A methionine on a helix of the target, a SnoaL-like domain-containing protein from Steccherinum ochraceum, lay beneath the CDR3 loop of the starting nanobody. All structures and binding effects described here were computed, and none was measured.

Target sequence: MSGSTDAPNTPSLQLQAFLRWADAMTVKQDPVALAASVTEDFQYQSLPKSTGLPARDKASFVEYASSLMAMMSDFKSDIHEVIETDDTITVHASGQATSITGALYANEYIIIVHVAKQADGEYKLSSMKEFVDSKGMTEFMAAETKRQQERAAQAAA

Starting nanobody, numbered sequentially along the chain: QVQLVESGGGLVQPGGSLRLSCAASGFTTPIYLTAWFRQAPGKEREGVSWLASRNDKTTYVDSVKDRFTISRHNANNTVYLQMNMLKPEDTAIYYCAAAVPDPDYPLDPRFNYWGQGTQVTVSS

In silico complex, binder last:
Amino acid sequence: MSGSTDAPNTPSLQLQAFLRWADAMTVKQDPVALAASVTEDFQYQSLPKSTGLPARDKASFVEYASSLMAMMSDFKSDIHEVIETDDTITVHASGQATSITGALYANEYIIIVHVAKQADGEYKLSSMKEFVDSKGMTEFMAAETKRQQERAAQAAA
Amino acid sequence: QVQLVESGGGLVQPGGSLRLSCAASGFTTPIYLTAWFRQAPGKEREGVSWLASRNDKTTYVDSVKDRFTISRHNANNTVYLQMNMLKPEDTAIYYCAAAVPDPDYPLDPRFNYWGQGTQVTVSS
Repeated sequence: MSGSTDAPNTPSLQLQAFLRWADAMTVKQDPVALAASVTEDFQYQSLPKSTGLPARDKASFVEYASSLMAMMSDFKSDIHEVIETDDTITVHASGQATSITGALYANEYIIIVHVAKQADGEYKLSSMKEFVDSKGMTEFMAAETKRQQERAAQAAA
Repeated sequence: QVQLVESGGGLVQPGGSLRLSCAASGFTTPIYLTAWFRQAPGKEREGVSWLASRNDKTTYVDSVKDRFTISRHNANNTVYLQMNMLKPEDTAIYYCAAAVPDPDYPLDPRFNYWGQGTQVTVSS
């Protein structure tokens, strides 16, 4: 049974902040819009920790995300569940995109965000933890690196 | 030896123009994103403009929109930043950066190649 009780027409101001971030990331693929969706003290963490990926401040996250946006096209996502408390939003989602070699990347996420109300009454994200299926991510990235290397070698031959 | 080499910086009066060049050499895998960053004294490095190779999509920060133009010339593997109507606040070291696949960092896509920077000074 669905846990959602949100009105179908209007997400909360807090959820709207997350949706602006998601739109910048997947639809606009726009580093400027992405930077505008988060606070100046924004902190990002990809999880699980065993992937070894570093925590990132705003500047480092925007650089990382810009590279990721350039690698992928044809983004599709489904939000399965949203749980909101005070200033925290937890999102269960899945998504897919196509790489520059034509390979399909698909993954499933638990995304935990904190939001902060701004002086104008709108919200921005102040932190994000993104739990991924690390097996799928690790296997895709390794295979994609190999595919790109093979294409470069064929072009040079 | 993979290299990005910036050129075209200099001293210019307010309202003037400069064209920065970023020449790429030695890359065996395609660059999929090129960007210009700048760092003014005492400030954090900030992105200025991005060019995606897949679709030639360009993005600019608001402070330079309609004054700066990023472009690519594939024949010489060079990305340019045409800077018009320069202002004193544009004074900074400008860096070219490229994102390419890197097998040493398969889980951390990022700008993995950077030029040494070129100084732009806008002063009367």

The nanobody's CDR3 covered that methionine, M141, while CDR1 lay against target S66, A70 and M71, and CDR2 met target P31 and V32. Each replacement was made in the reference, the best design up to that point.

## Step 1: F111->L

The CDR3 replacement F111->L was predicted to be advantageous and entered the reference. Phenylalanine had rested against target E63 and S66, whereas leucine met only E63. The nanobody also lost contacts from F37 and D108, and the salt bridge from R45 to target E63. These losses do not explain the improvement, although a smaller nonpolar side chain may have fitted the helix more easily.

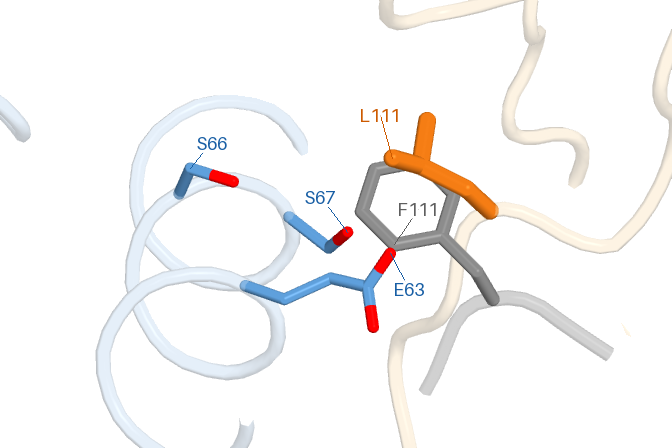
F111->L beside target E63, S66 and S67, with the old side chain gray, the new one orange and target residues blue. Each close-up shows one of several predicted models, with close polar atoms joined by dashes; the discussion ignores those that don't recur across predictions.

## Step 2: P101->I

Predicted binding was stronger with P101->I in CDR3, and the replacement was kept. Proline had touched target I100, while isoleucine reached M71, E144, T145 and Q148. Nanobody D108 also regained target L53. The branched hydrocarbon probably filled space between the target's helices, against methionine and the nonpolar portions of its polar neighbours.

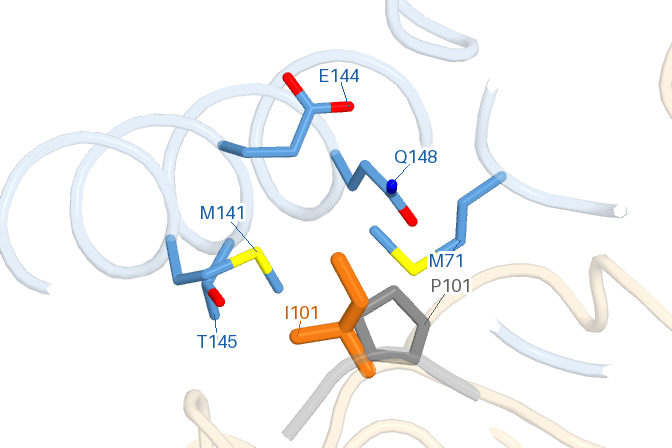
P101->I among target M71, M141, E144, T145 and Q148, with the old binder laid onto the new pose.

## Step 3: P103->T

Computed binding went down with P103->T, so the reference retained proline. This CDR3 residue had sat against target T145, but threonine only grazed Q149. The proline ring may have supplied both a compact contact surface and a restraint on the loop.

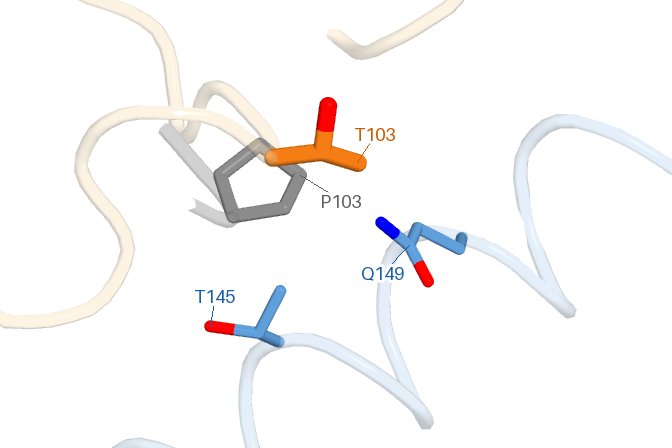
P103->T near target T145 and Q149.

## Step 4: L107->S

L107->S, also in CDR3, was predicted to be tolerated, though it was not adopted. Leucine had lain against target M137, T138 and M141, and serine merely brushed these and L53. Despite its hydrophobic surroundings, the leucine apparently contributed less than its contacts suggested.

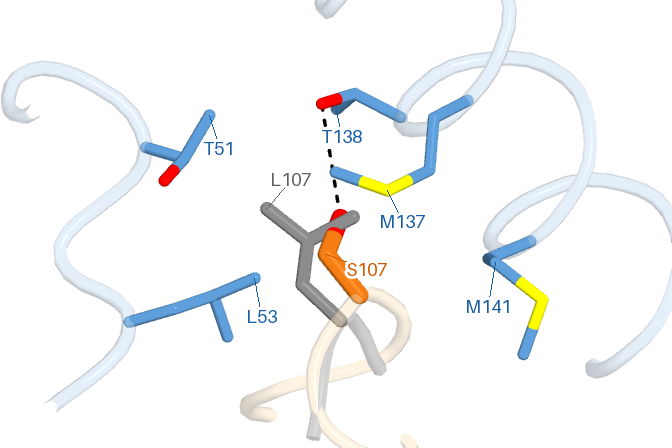
L107->S near target L53, M137, T138 and M141.

## Step 5: I101->D

With I101->D, predicted binding was weaker, and isoleucine stayed. Aspartate kept target Q148 but gave up M71, E144 and T145, and nanobody R54 lost its hydrogen bond to the backbone of target M72. A short, charged side chain probably could not fill this space, and may have been repelled by E144.

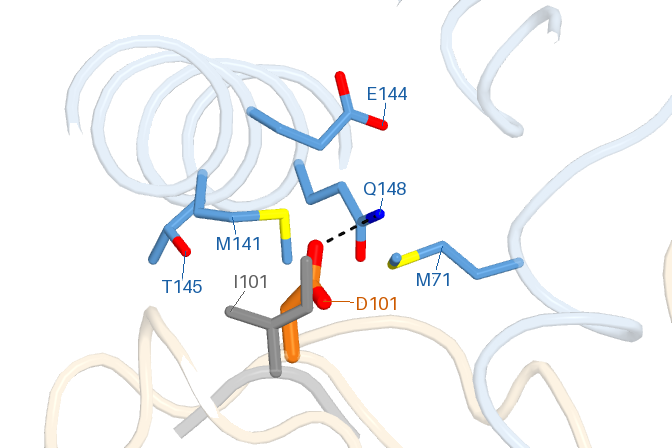
I101->D among target M71, M141, E144, T145 and Q148.

## Step 6: R54->G

The CDR2 replacement R54->G left computed binding essentially unchanged and was not carried forward. Arginine had hydrogen-bonded to the backbone of target M72 and touched S73 and I100, while glycine made only glancing contact with I100. Nanobody K57 still touched target Q29 but lost its hydrogen bond there. These bonds appeared dispensable, perhaps because water could replace them.

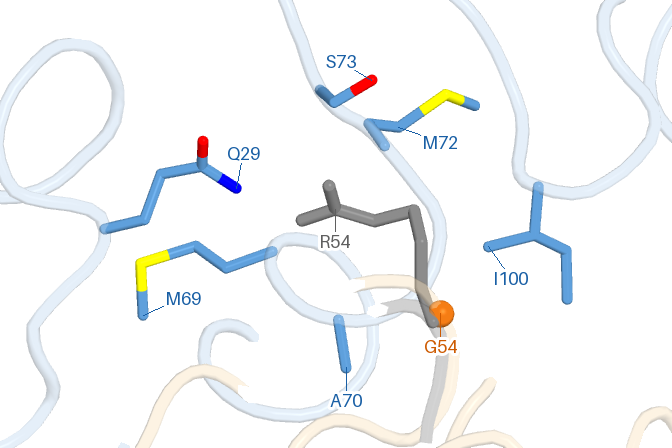
R54->G near target Q29, M72, S73 and I100.

## Step 7: L33->V

L33->V in CDR1 was predicted to be severely damaging and was discarded. Leucine had fitted against target S66 and A70, whereas the shorter valine scarcely reached them or S67. Nanobody A52 also lost contact with A70. Small target side chains offer a shallow surface, and leucine's extra length was probably needed to meet it.

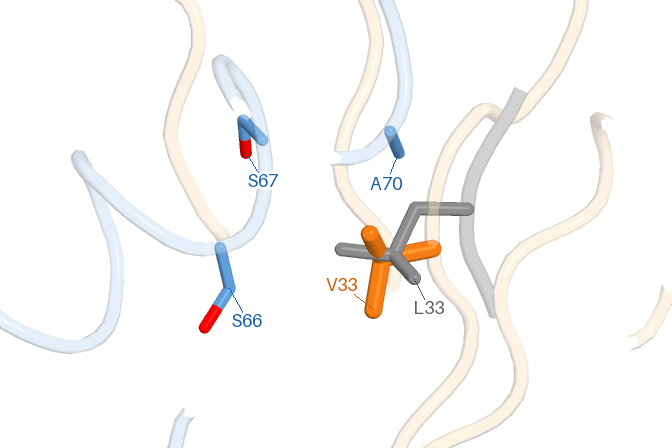
L33->V facing target S66, S67 and A70.

## Step 8: L111->H

Predicted binding weakened with L111->H, and the reference kept leucine. Leucine had touched target E63 and formed a backbone hydrogen bond with S67, but histidine held no lasting target contact. Nanobody R54 exchanged its hydrogen bond to target M72 for bonds to S73 and the S99 backbone. Together with step 1, this suggested that an aliphatic side chain suited the position better than either ring.

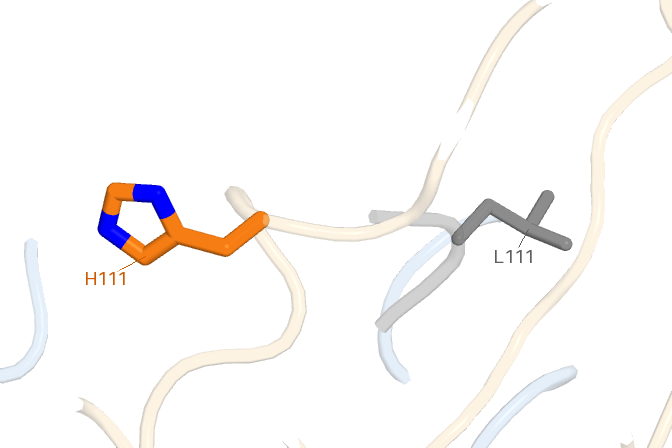
L111->H, with the old binder laid onto the new pose and no target residue close enough to be drawn.

## Step 9: Y32->R

Computed binding fell sharply with Y32->R in CDR1, which was rejected. Tyrosine had covered target S67, A70 and M71. Arginine retained M71 and hydrogen-bonded to Q148, but nanobody L33 lost A70 and R54 lost S73, while P109 gained S67. The new polar bond apparently could not compensate for a broad ring lying across the helix.

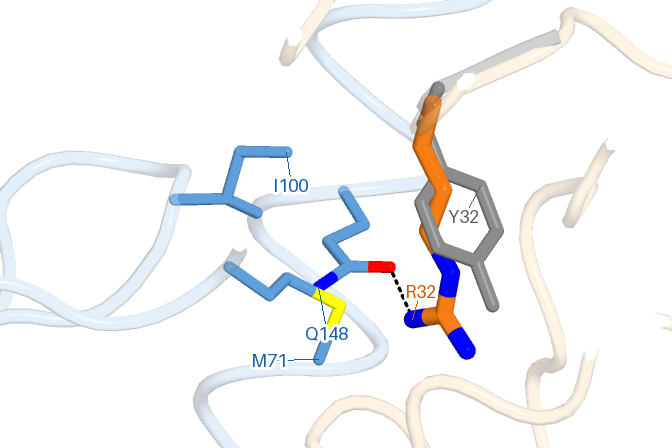
Y32->R near target M71, I100 and Q148, with the old binder laid onto the new pose.

## Step 10: R54->Y

R54->Y was predicted to be neutral, so arginine remained. Tyrosine preserved contact with target I100, without S73 or the hydrogen bond to M72. Since glycine had performed similarly, neither charge nor bulk seemed important here.

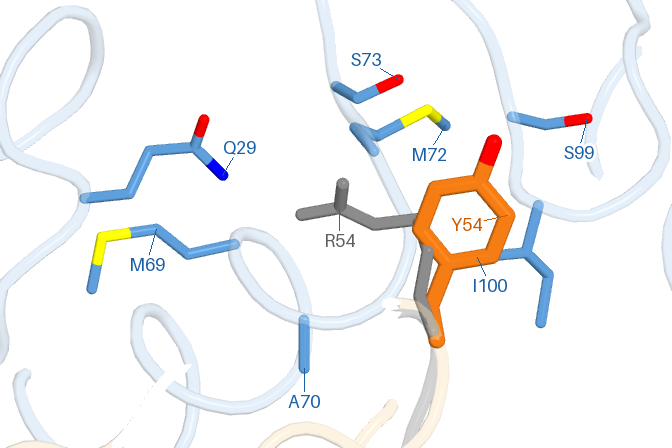
R54->Y near target M72, S73, S99 and I100.

## Step 11: P106->F

The CDR3 replacement P106->F gave much weaker predicted binding and was dropped. Proline had only skimmed target M141 and T145. Phenylalanine pressed against T138, M141 and A142, while nanobody L107 lost target M137. The large ring may have displaced the loop, or removing proline may have loosened its shape.

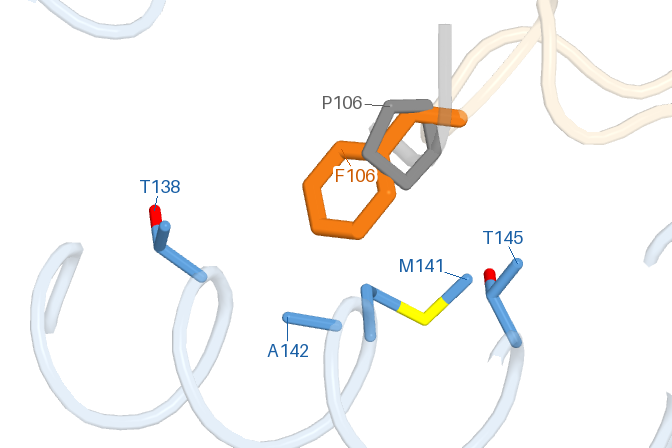
P106->F beside target T138, M141, A142 and T145.

## Step 12: A52->L

For A52->L in CDR2, computed binding went down steeply, and alanine was retained. Both side chains touched target A70, so the contacts alone did not account for the drop. Leucine may have crowded a gap that a methyl group already filled.

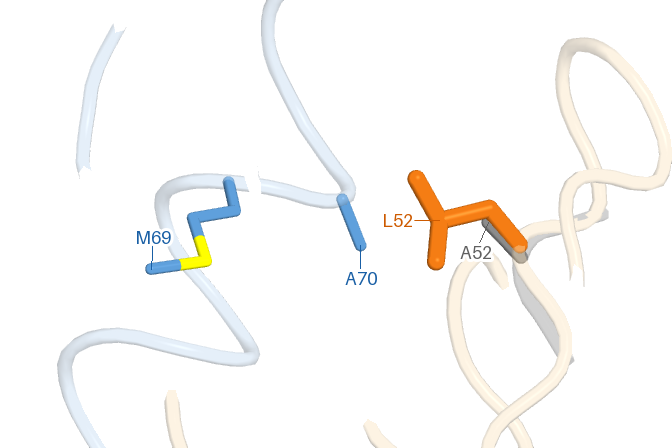
A52->L beside target M69 and A70.

## Step 13: T29->S

T29->S in CDR1 made little difference to predicted binding and was not taken up. Threonine had leaned on target Q149, and serine lightly touched Q149 and A152. The lost methyl group therefore seemed to matter little.

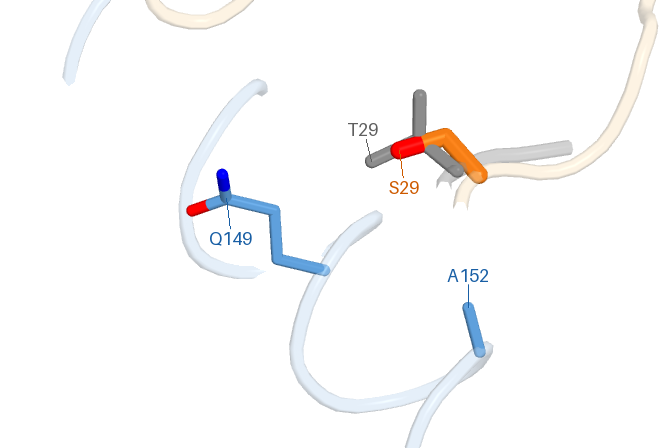
T29->S near target Q149 and A152.

## Step 14: A52->W

A52->W was predicted to be damaging, and the reference stood. Tryptophan extended alanine's contact with target A70 to P31 and M69. Nanobody A99 and R110 gained contacts with target S67, but T59 lost P31. Both enlargements at position 52 thus suggested limited room, although tryptophan cost less than leucine, perhaps because its new contacts offset some crowding.

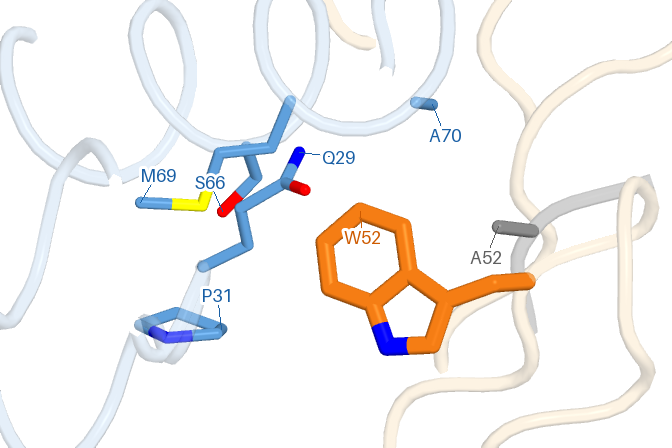
A52->W among target P31, S66, M69 and A70.

## Step 15: T59->M

Predicted binding was far weaker after T59->M in CDR2, which was set aside. Threonine had nestled against target P31 and V32, whereas methionine met D30 and P31 and missed V32. A short, branched side chain probably matched this nonpolar patch better than a long, flexible one.

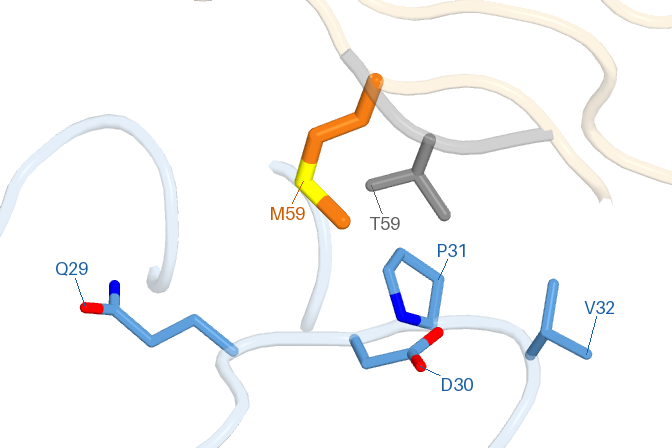
T59->M near target D30, P31 and V32.

## Step 16: R110->G

Computed binding went up with R110->G in CDR3, and this design became the reference. Arginine had only grazed target S67, and glycine was similarly marginal against Y64 and S67, but nanobody P103 gained target Q149. Removing a bulky, little-used side chain, or freeing the backbone, may have let the loop settle more closely.

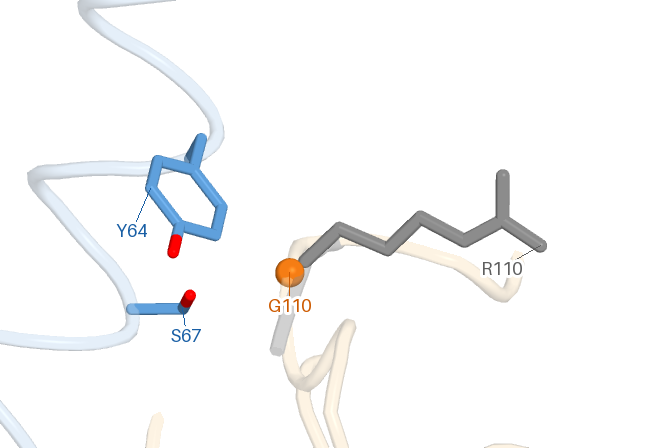
R110->G near target Y64 and S67.

## Final design and site preferences

The best design combined F111->L, P101->I and R110->G. Its predicted binding was much stronger than that of the starting nanobody, and its interface was modelled with confidence.

Final sequence: QVQLVESGGGLVQPGGSLRLSCAASGFTTPIYLTAWFRQAPGKEREGVSWLASRNDKTTYVDSVKDRFTISRHNANNTVYLQMNMLKPEDTAIYYCAAAVIDPDYPLDPGLNYWGQGTQVTVSS

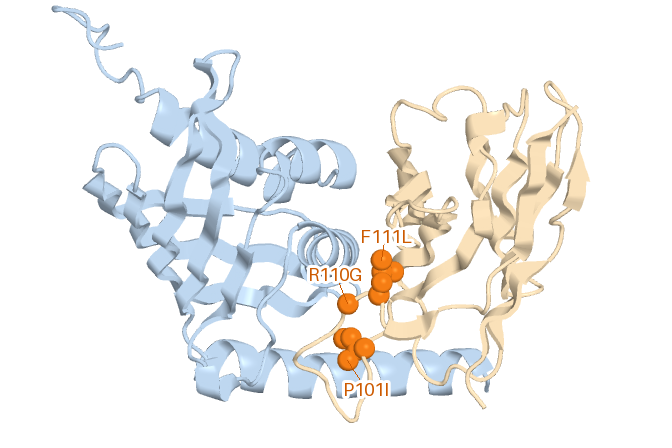
The final complex, with the target pale blue, the binder pale orange and side chains differing from the start as orange spheres.

The predictions favored closely fitted, largely nonpolar contacts with the target's helices. Around target S66 to M71, they called for the nanobody's aromatic Y32, the reach of L33 and a small A52. Target P31 and V32 suited the compact T59, and the space between target M71, M141, T145 and Q148 suited the branched I101. Elsewhere in CDR3, the preferred residues were proline at 103 and 106, glycine at 110 and leucine at 111. Nanobody positions 29, 54 and 107 tolerated the replacements tried.

The changes to avoid, by these predictions, were charge at 32 or 101, shortening at 33, added bulk at 52, 59 or 106, loss of proline at 103 and a ring at 111. Extra contacts or hydrogen bonds did not by themselves bring stronger predicted binding.